Student: The target is a GspH domain-containing protein of the general secretion pathway, from Lysobacter: MRIKTLDAYEFVAAFLLANLLSLLVSPGPNASFHHLSARSFAQGLAGLYRQAGEHAARTGSPVLLCPVRWIYFHCRQQLDWSRGLMAFADHSRNRIFDPADELLRRELPLPSHLRLRALRGPVQVRFEAGSGRVLADTPWLLCDLRSVPRAWVLRRDSAGGFQVSDANAADTARCRDE

The starting design is a 69-residue minibinder: DPEALERAMLAAYRYLKSPESADRPSMRDFRRRYEELERAAESDDVDEDRQPRKLVELMREMAAALLSE

Here is the predicted structure of the unmutated complex.
């Protein structure tokens, strides 16, 4: 479908509304999510993983999860996922979020007490079109940095969700990597 | 409201990549500046407070330009 003149007005209207609302709200997403627990985040991520696989199976398009920086739509090529992530149906099959691709989910930057890092490459999670199977994934290190640091490794289980296990000392030490 | 800001930024992204914006010479500089910010945002050492403000200011300028046309 061709882009209409309404897209310019849609942008302007949405932008003006966002500016009005930002005057009424506390600064930054970090302030709004200070109480987010590692458990709650891990549960949400498991749900997103399941949703991505189901969508890929149902629609016949591959689905990608990738790290982004908040308010951008470009997949980062970095192990750090703490600044935001998105899930999208990659209809063009080029591993880039094109404007016509379907955005499934975005997550805001994690609060300062939480960190999410891929342990190694690949830096994207890819779900196969049709089957919904994971073609590429990465185990994640989820860190809770409040008072006594704790860390978990998030790894795909055989049921299509995540297994959460305690991180060993070496991996826990990596929670401080920048 | 971070959700409202994200919707606005998605609409901006879609507009800047649209044929409508390509037909407007006034949008050429905004597309170039957006792409520069996009590339800068890939860096690990980007200023987390300043980078989003630069994008919001660009979008403010773009919205003002569209309203004046």

What is the site like?

Tutor: Binder helices 1 and 4 meet a hydrophobic target helix bearing Phe11, Val12 and Phe15. Nearby target loops offer Trp70, Ile71, Tyr72, Phe73 and Phe97, flanked by arginines. All structures and binding outcomes here are computed by a model, not measured.

Student: Are the binder mutations Arg7Leu and Leu10Thr favourable for binding?

Tutor: Strongly unfavourable, the model predicts, so the starting design stays. Arg7 has no stable contact, and leucine only grazes target Ala14 and Leu17. The smaller Thr10 keeps target Phe73 but loses Phe97. Elsewhere, binder Met9 and Val56 leave target Phe15.

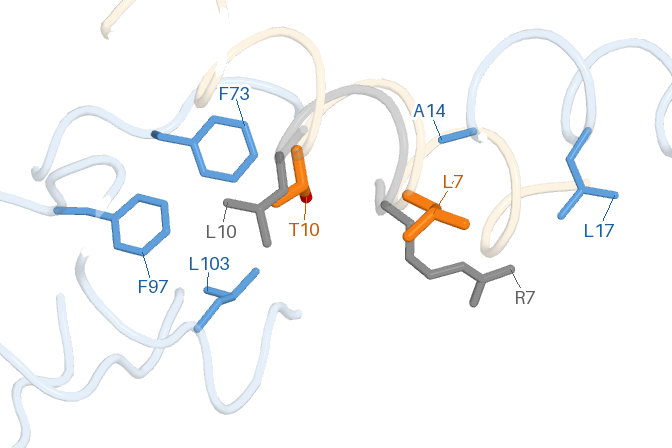
Arg7Leu and Leu10Thr near target Ala14, Leu17, Phe73 and Phe97, with old side chains gray, new ones orange and target residues blue. Here and below, any dashes link polar atoms that lie close in one sampled model; the text goes by what most predictions agree on, which may be fewer bonds.

Student: Would Leu37Phe with Leu67Met be worth keeping?

Tutor: Yes, predicted binding improves, making this the best design so far. Leu37 hardly reaches target Tyr72, whereas phenylalanine packs against Ile71 and Tyr72, plausibly because its broad ring suits that aromatic loop. Met67, like the leucine, rests on target Val12. Either mutation could contribute.

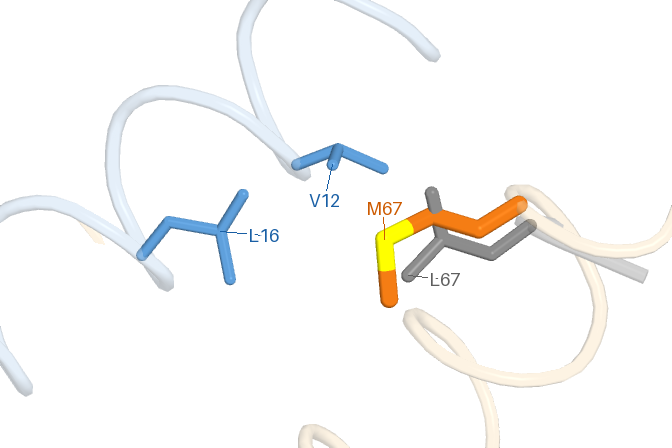
Leu67Met beside target Val12 and Leu16.

Student: Is Met62Gln with Leu66Ala harmful or helpful?

Tutor: Very harmful in the prediction, so both are dropped. Met62 and Leu66 in helix 4 cover target Phe11, with Leu66 also reaching Ala8 and Val12. The mutant cannot be placed reliably, perhaps because a polar amide and a small methyl group cover that greasy patch poorly.

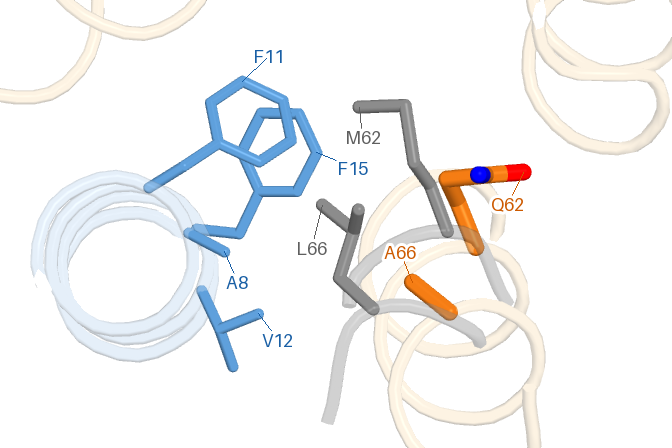
Met62Gln and Leu66Ala with target Ala8, Phe11, Val12 and Phe15.

Student: How does a design with Pro2Tyr, Leu10Thr, Tyr13His and Ala41Gly fare?

Tutor: It is predicted to fare better and becomes the best design so far. Pro2 has no lasting contact at this stage, while tyrosine reaches target Phe33 and Leu108. Thr10 keeps target Phe73 and Leu103 but loses Phe97. His13 retains packing on target Phe73 and Phe97, giving up Pro99 and a hydrogen bond. Gly41 leaves target Tyr72 but preserves backbone hydrogen bonds to Arg69 and Arg76. Tyr2's added hydrophobic contact may help, though no mutation is isolated. Leu10Thr is evidently tolerable in this company.

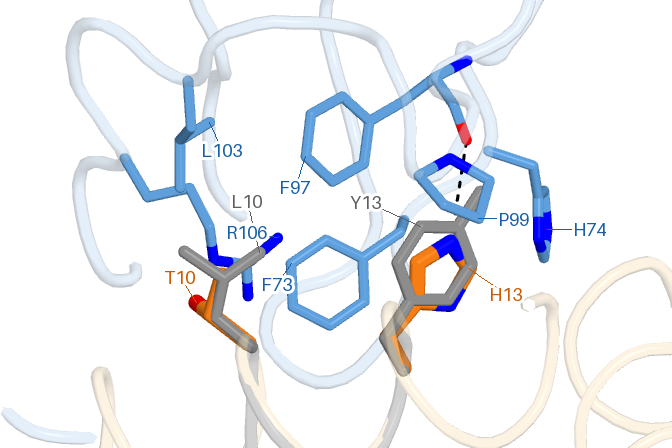
Tyr13His and Leu10Thr near target Phe73, Phe97, Pro99 and Leu103.

Student: After His13Phe, Lys17Leu, Glu48Leu and Gln51Lys, does it bind more or less avidly?

Tutor: Far less, by prediction, so none is kept. Beforehand, His13 touches target Phe73 and Phe97, and Lys17 touches Pro99. Glu48 forms salt bridges with target Arg69 and Arg83, and Gln51 hydrogen-bonds to Tyr72. No dependable complex emerges afterwards. Removing an acid and adding a base near arginines may be costly.

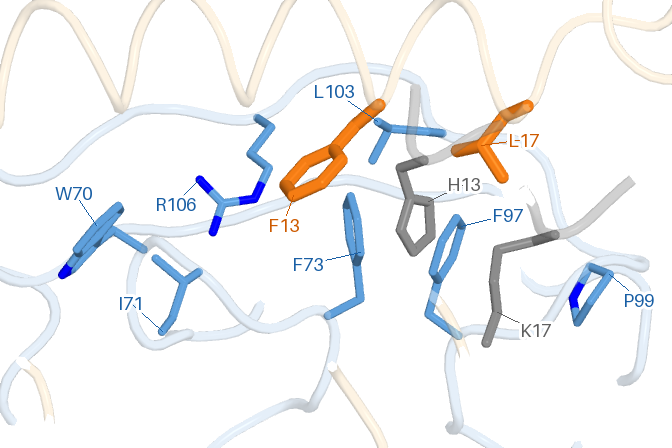
His13Phe and Lys17Leu near target Phe73, Phe97 and Pro99.

Student: Are Tyr15Phe, Met59Phe, Met62Ala and Met67Leu favourable together?

Tutor: Unfavourable, as modelled, and not adopted. The binder shifts: position 15 moves from target Asp7 and Ala8 to Glu10, position 59 from Phe11 and Phe15 to Leu17, and position 67 from Val12 and Leu16 to Phe11. Ala62 loses target Phe11. Flexible methionines may fit this helix better than the replacements.

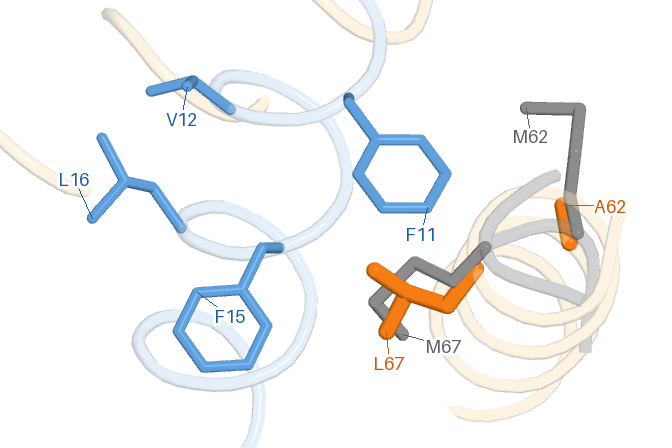
Met62Ala and Met67Leu beside target Phe11, Val12, Phe15 and Leu16.

Student: Would Glu6Asp with Tyr15Phe be worth adopting?

Tutor: Not especially; predicted binding barely changes, so the best design so far stands. The shorter Asp6 still forms a salt bridge with target Arg106. Binder Phe15 packs on target Asp7 and Ala8 just as tyrosine does, suggesting the hydroxyl is dispensable.

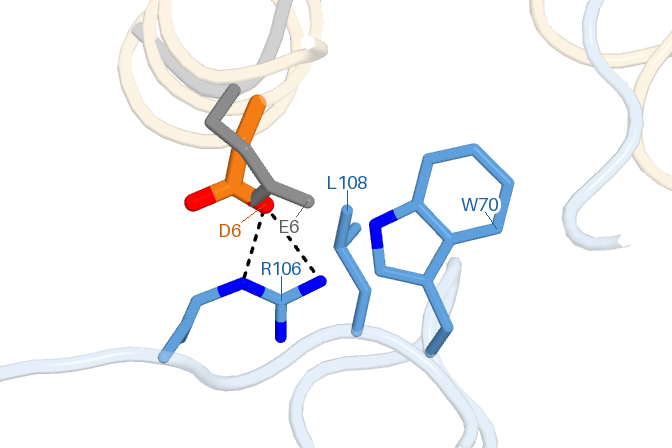
Glu6Asp near target Trp70, Arg106 and Leu108.

Student: Does Glu6Asp with Glu48Asp help or harm?

Tutor: Neither, the model suggests, and they are left out. Asp6 again pairs with target Arg106. Asp48 loses the salt bridges to target Arg69 and Arg83, only brushing Arg69. Those bridges therefore look dispensable, at least while the negative charge remains.

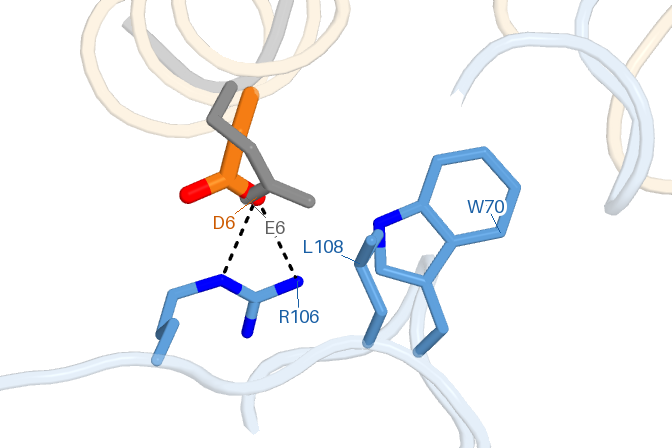
Glu6Asp alongside target Arg106 and Leu108.

Student: How does Tyr15Phe with Glu20Met compare with the best design so far?

Tutor: About equally in the prediction, so it does not take over. The ring at 15 keeps its contacts. Met20 in helix 2 still touches target Thr5 but loses Lys4 and the hydrogen bond to Thr5's backbone. It also removes a negative charge near target Asp7, so these effects may cancel.

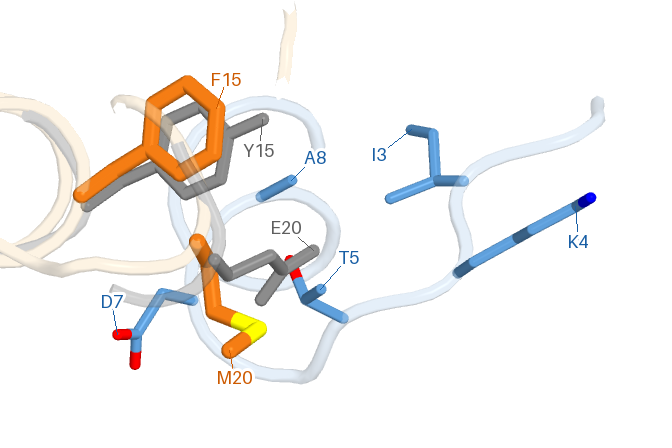
Glu20Met and Tyr15Phe near target Lys4, Thr5, Asp7 and Ala8.

Student: Do Arg7Met, Met9Phe, Arg14Trp and Gly41Val make binding tighter or looser?

Tutor: Much looser, the model predicts, and all are discarded. Originally Arg7 skims target Ala14, Met9 packs on Ile71, Arg14 hydrogen-bonds to the backbone of Pro99 and Asp101, and Gly41's backbone bonds to Arg69 and Arg76. The mutant's placement is uncertain. Added bulk or the loss of Arg14's bonds could be responsible.

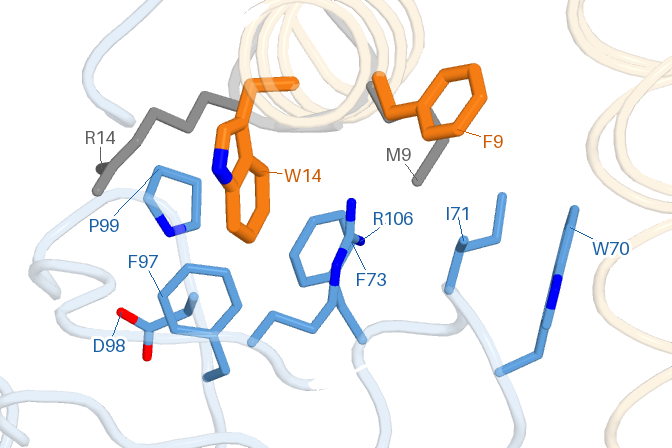
Arg14Trp and Met9Phe near target Ile71, Phe73, Phe97 and Pro99.

Student: Is Arg14Glu with Arg24Leu favourable or unfavourable?

Tutor: Predicted unfavourable, so both arginines stay. Glu14 touches target Phe97 but loses the bonds to Pro99 and Asp101; unlike arginine, a carboxylate cannot donate hydrogen bonds to backbone carbonyls. That seems the likelier cause, since loop position 24 loses only a glancing contact with target Ala8.

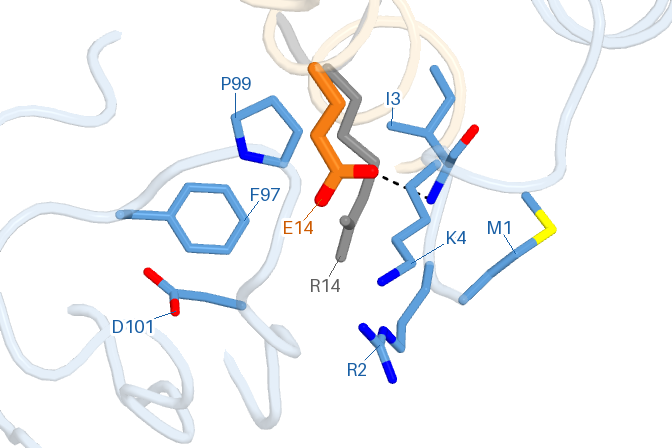
Arg14Glu near target Phe97, Pro99 and Asp101.

Student: Would Ala11His, Lys17Leu, Asp44Ser and Glu48Gly be worth keeping?

Tutor: No, predicted binding declines sharply. His11 keeps alanine's contact with target Phe11, adding Glu10 and a hydrogen bond to Asp7. Leu17 retains target Pro99. Ser44 loses the salt bridge to target Arg76, and Gly48 those to Arg69 and Arg83. Stripping both acids from this loop may outweigh the new contacts.

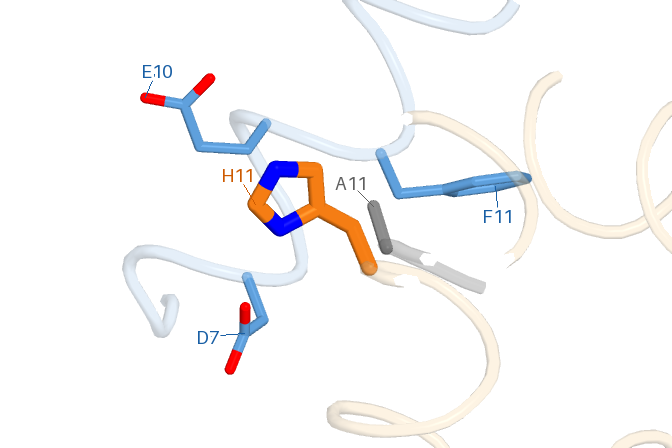
Ala11His beside target Asp7, Glu10 and Phe11.

Student: Is Glu6Tyr with Thr10Arg harmful or helpful?

Tutor: Very harmful, as computed, so neither is retained. Tyr6 touches target Arg106 but cannot form glutamate's salt bridge. Arg10 meets target Phe73 and Leu103 as threonine does, but brings a charge to hydrophobic partners. Either could hurt, and binder Arg14 also loses its bond to target Asp101.

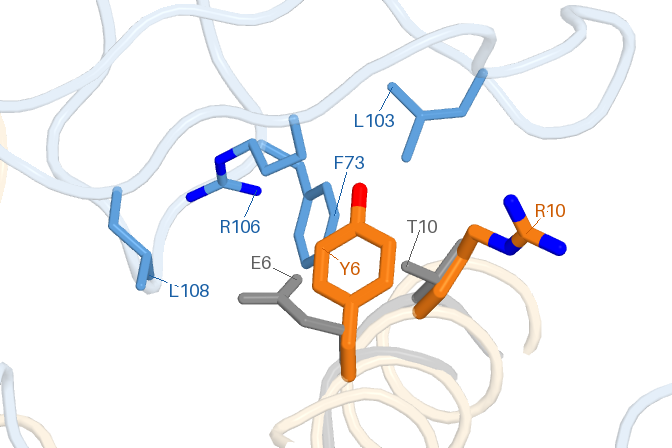
Glu6Tyr and Thr10Arg near target Phe73, Leu103 and Arg106.

Student: How does the Met9Trp, Ala63Tyr design fare?

Tutor: Worse, by prediction, so it is set aside. Trp9 adds target Trp70 to the Ile71 contact, and Tyr63 adds Val12 to Phe11 and Phe15. Yet binder Ala4 leaves target Ala18, and binder Glu6 loses its salt bridge. The large rings may disturb the surrounding fit.

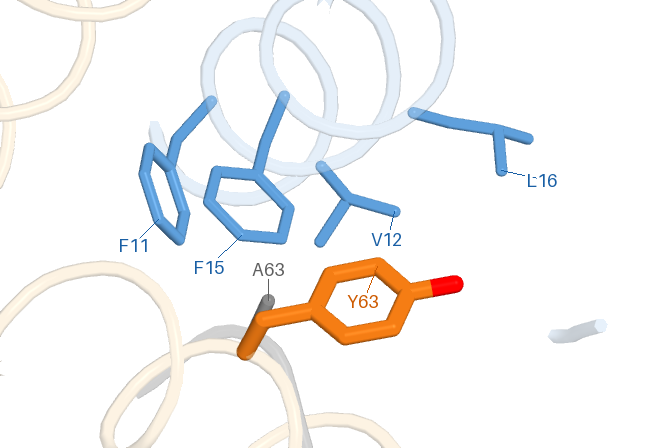
Ala63Tyr against target Phe11, Val12 and Phe15.

Student: After Met9Ile, His13Glu, Val46Ile and Ala63Lys, is binding stronger or weaker?

Tutor: Predicted to be far weaker, so none is kept. Ile9 trades target Ile71 for Phe73, Glu13 loses target Phe97, and Ile46 firms up valine's faint contacts with target Arg69 and Tyr72. Lys63 extends to target Val12 and Leu16. Charges against hydrophobic surfaces at 13 and 63 may explain the decline.

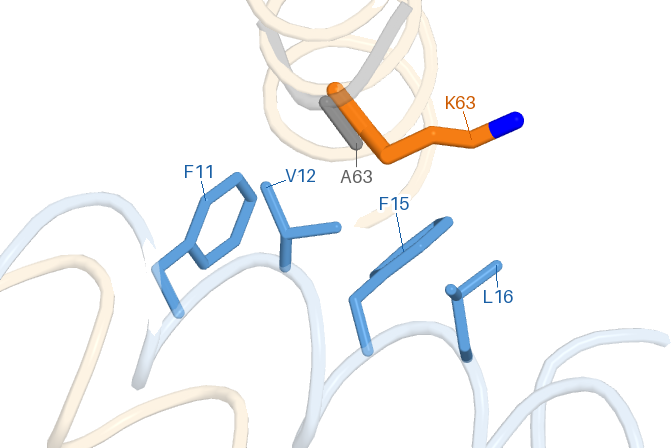
Ala63Lys against target Phe11, Val12, Phe15 and Leu16.

Student: Which design is best overall?

Tutor: The one carrying Pro2Tyr, Leu10Thr, Tyr13His, Leu37Phe, Ala41Gly and Leu67Met, predicted to bind far better than the start: DYEALERAMTAAHRYLKSPESADRPSMRDFRRRYEEFERAGESDDVDEDRQPRKLVELMREMAAALMSE

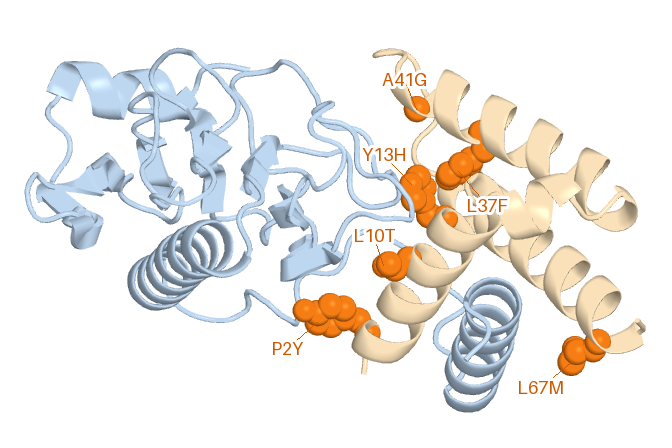
The final complex, with the target pale blue, the binder pale orange and side chains that differ from the start as orange spheres.

Student: What does this target want from a binder?

Tutor: The predictions favour hydrophobic cover for target Phe11, Val12 and Phe15, supplied by binder Met59, Met62, Leu66 and Met67, with a small Ala63. They favour the design with Phe37 against target Ile71 and Tyr72, Tyr2 against Phe33 and Leu108, and uncharged residues at 10 and 13 against Phe73.

Around the edges, they favour binder Arg14 bonding to the target backbone, either acid at 6 facing target Arg106, and negative charge in the loop holding 44 and 48. Positions 15 and 20 seem more forgiving.

They argue against shrinking helix 4's hydrophobic side chains, putting large rings at 9 and 63, or setting charges against the hydrophobic patches. Because the mutations come in groups, each single-position preference remains an inference.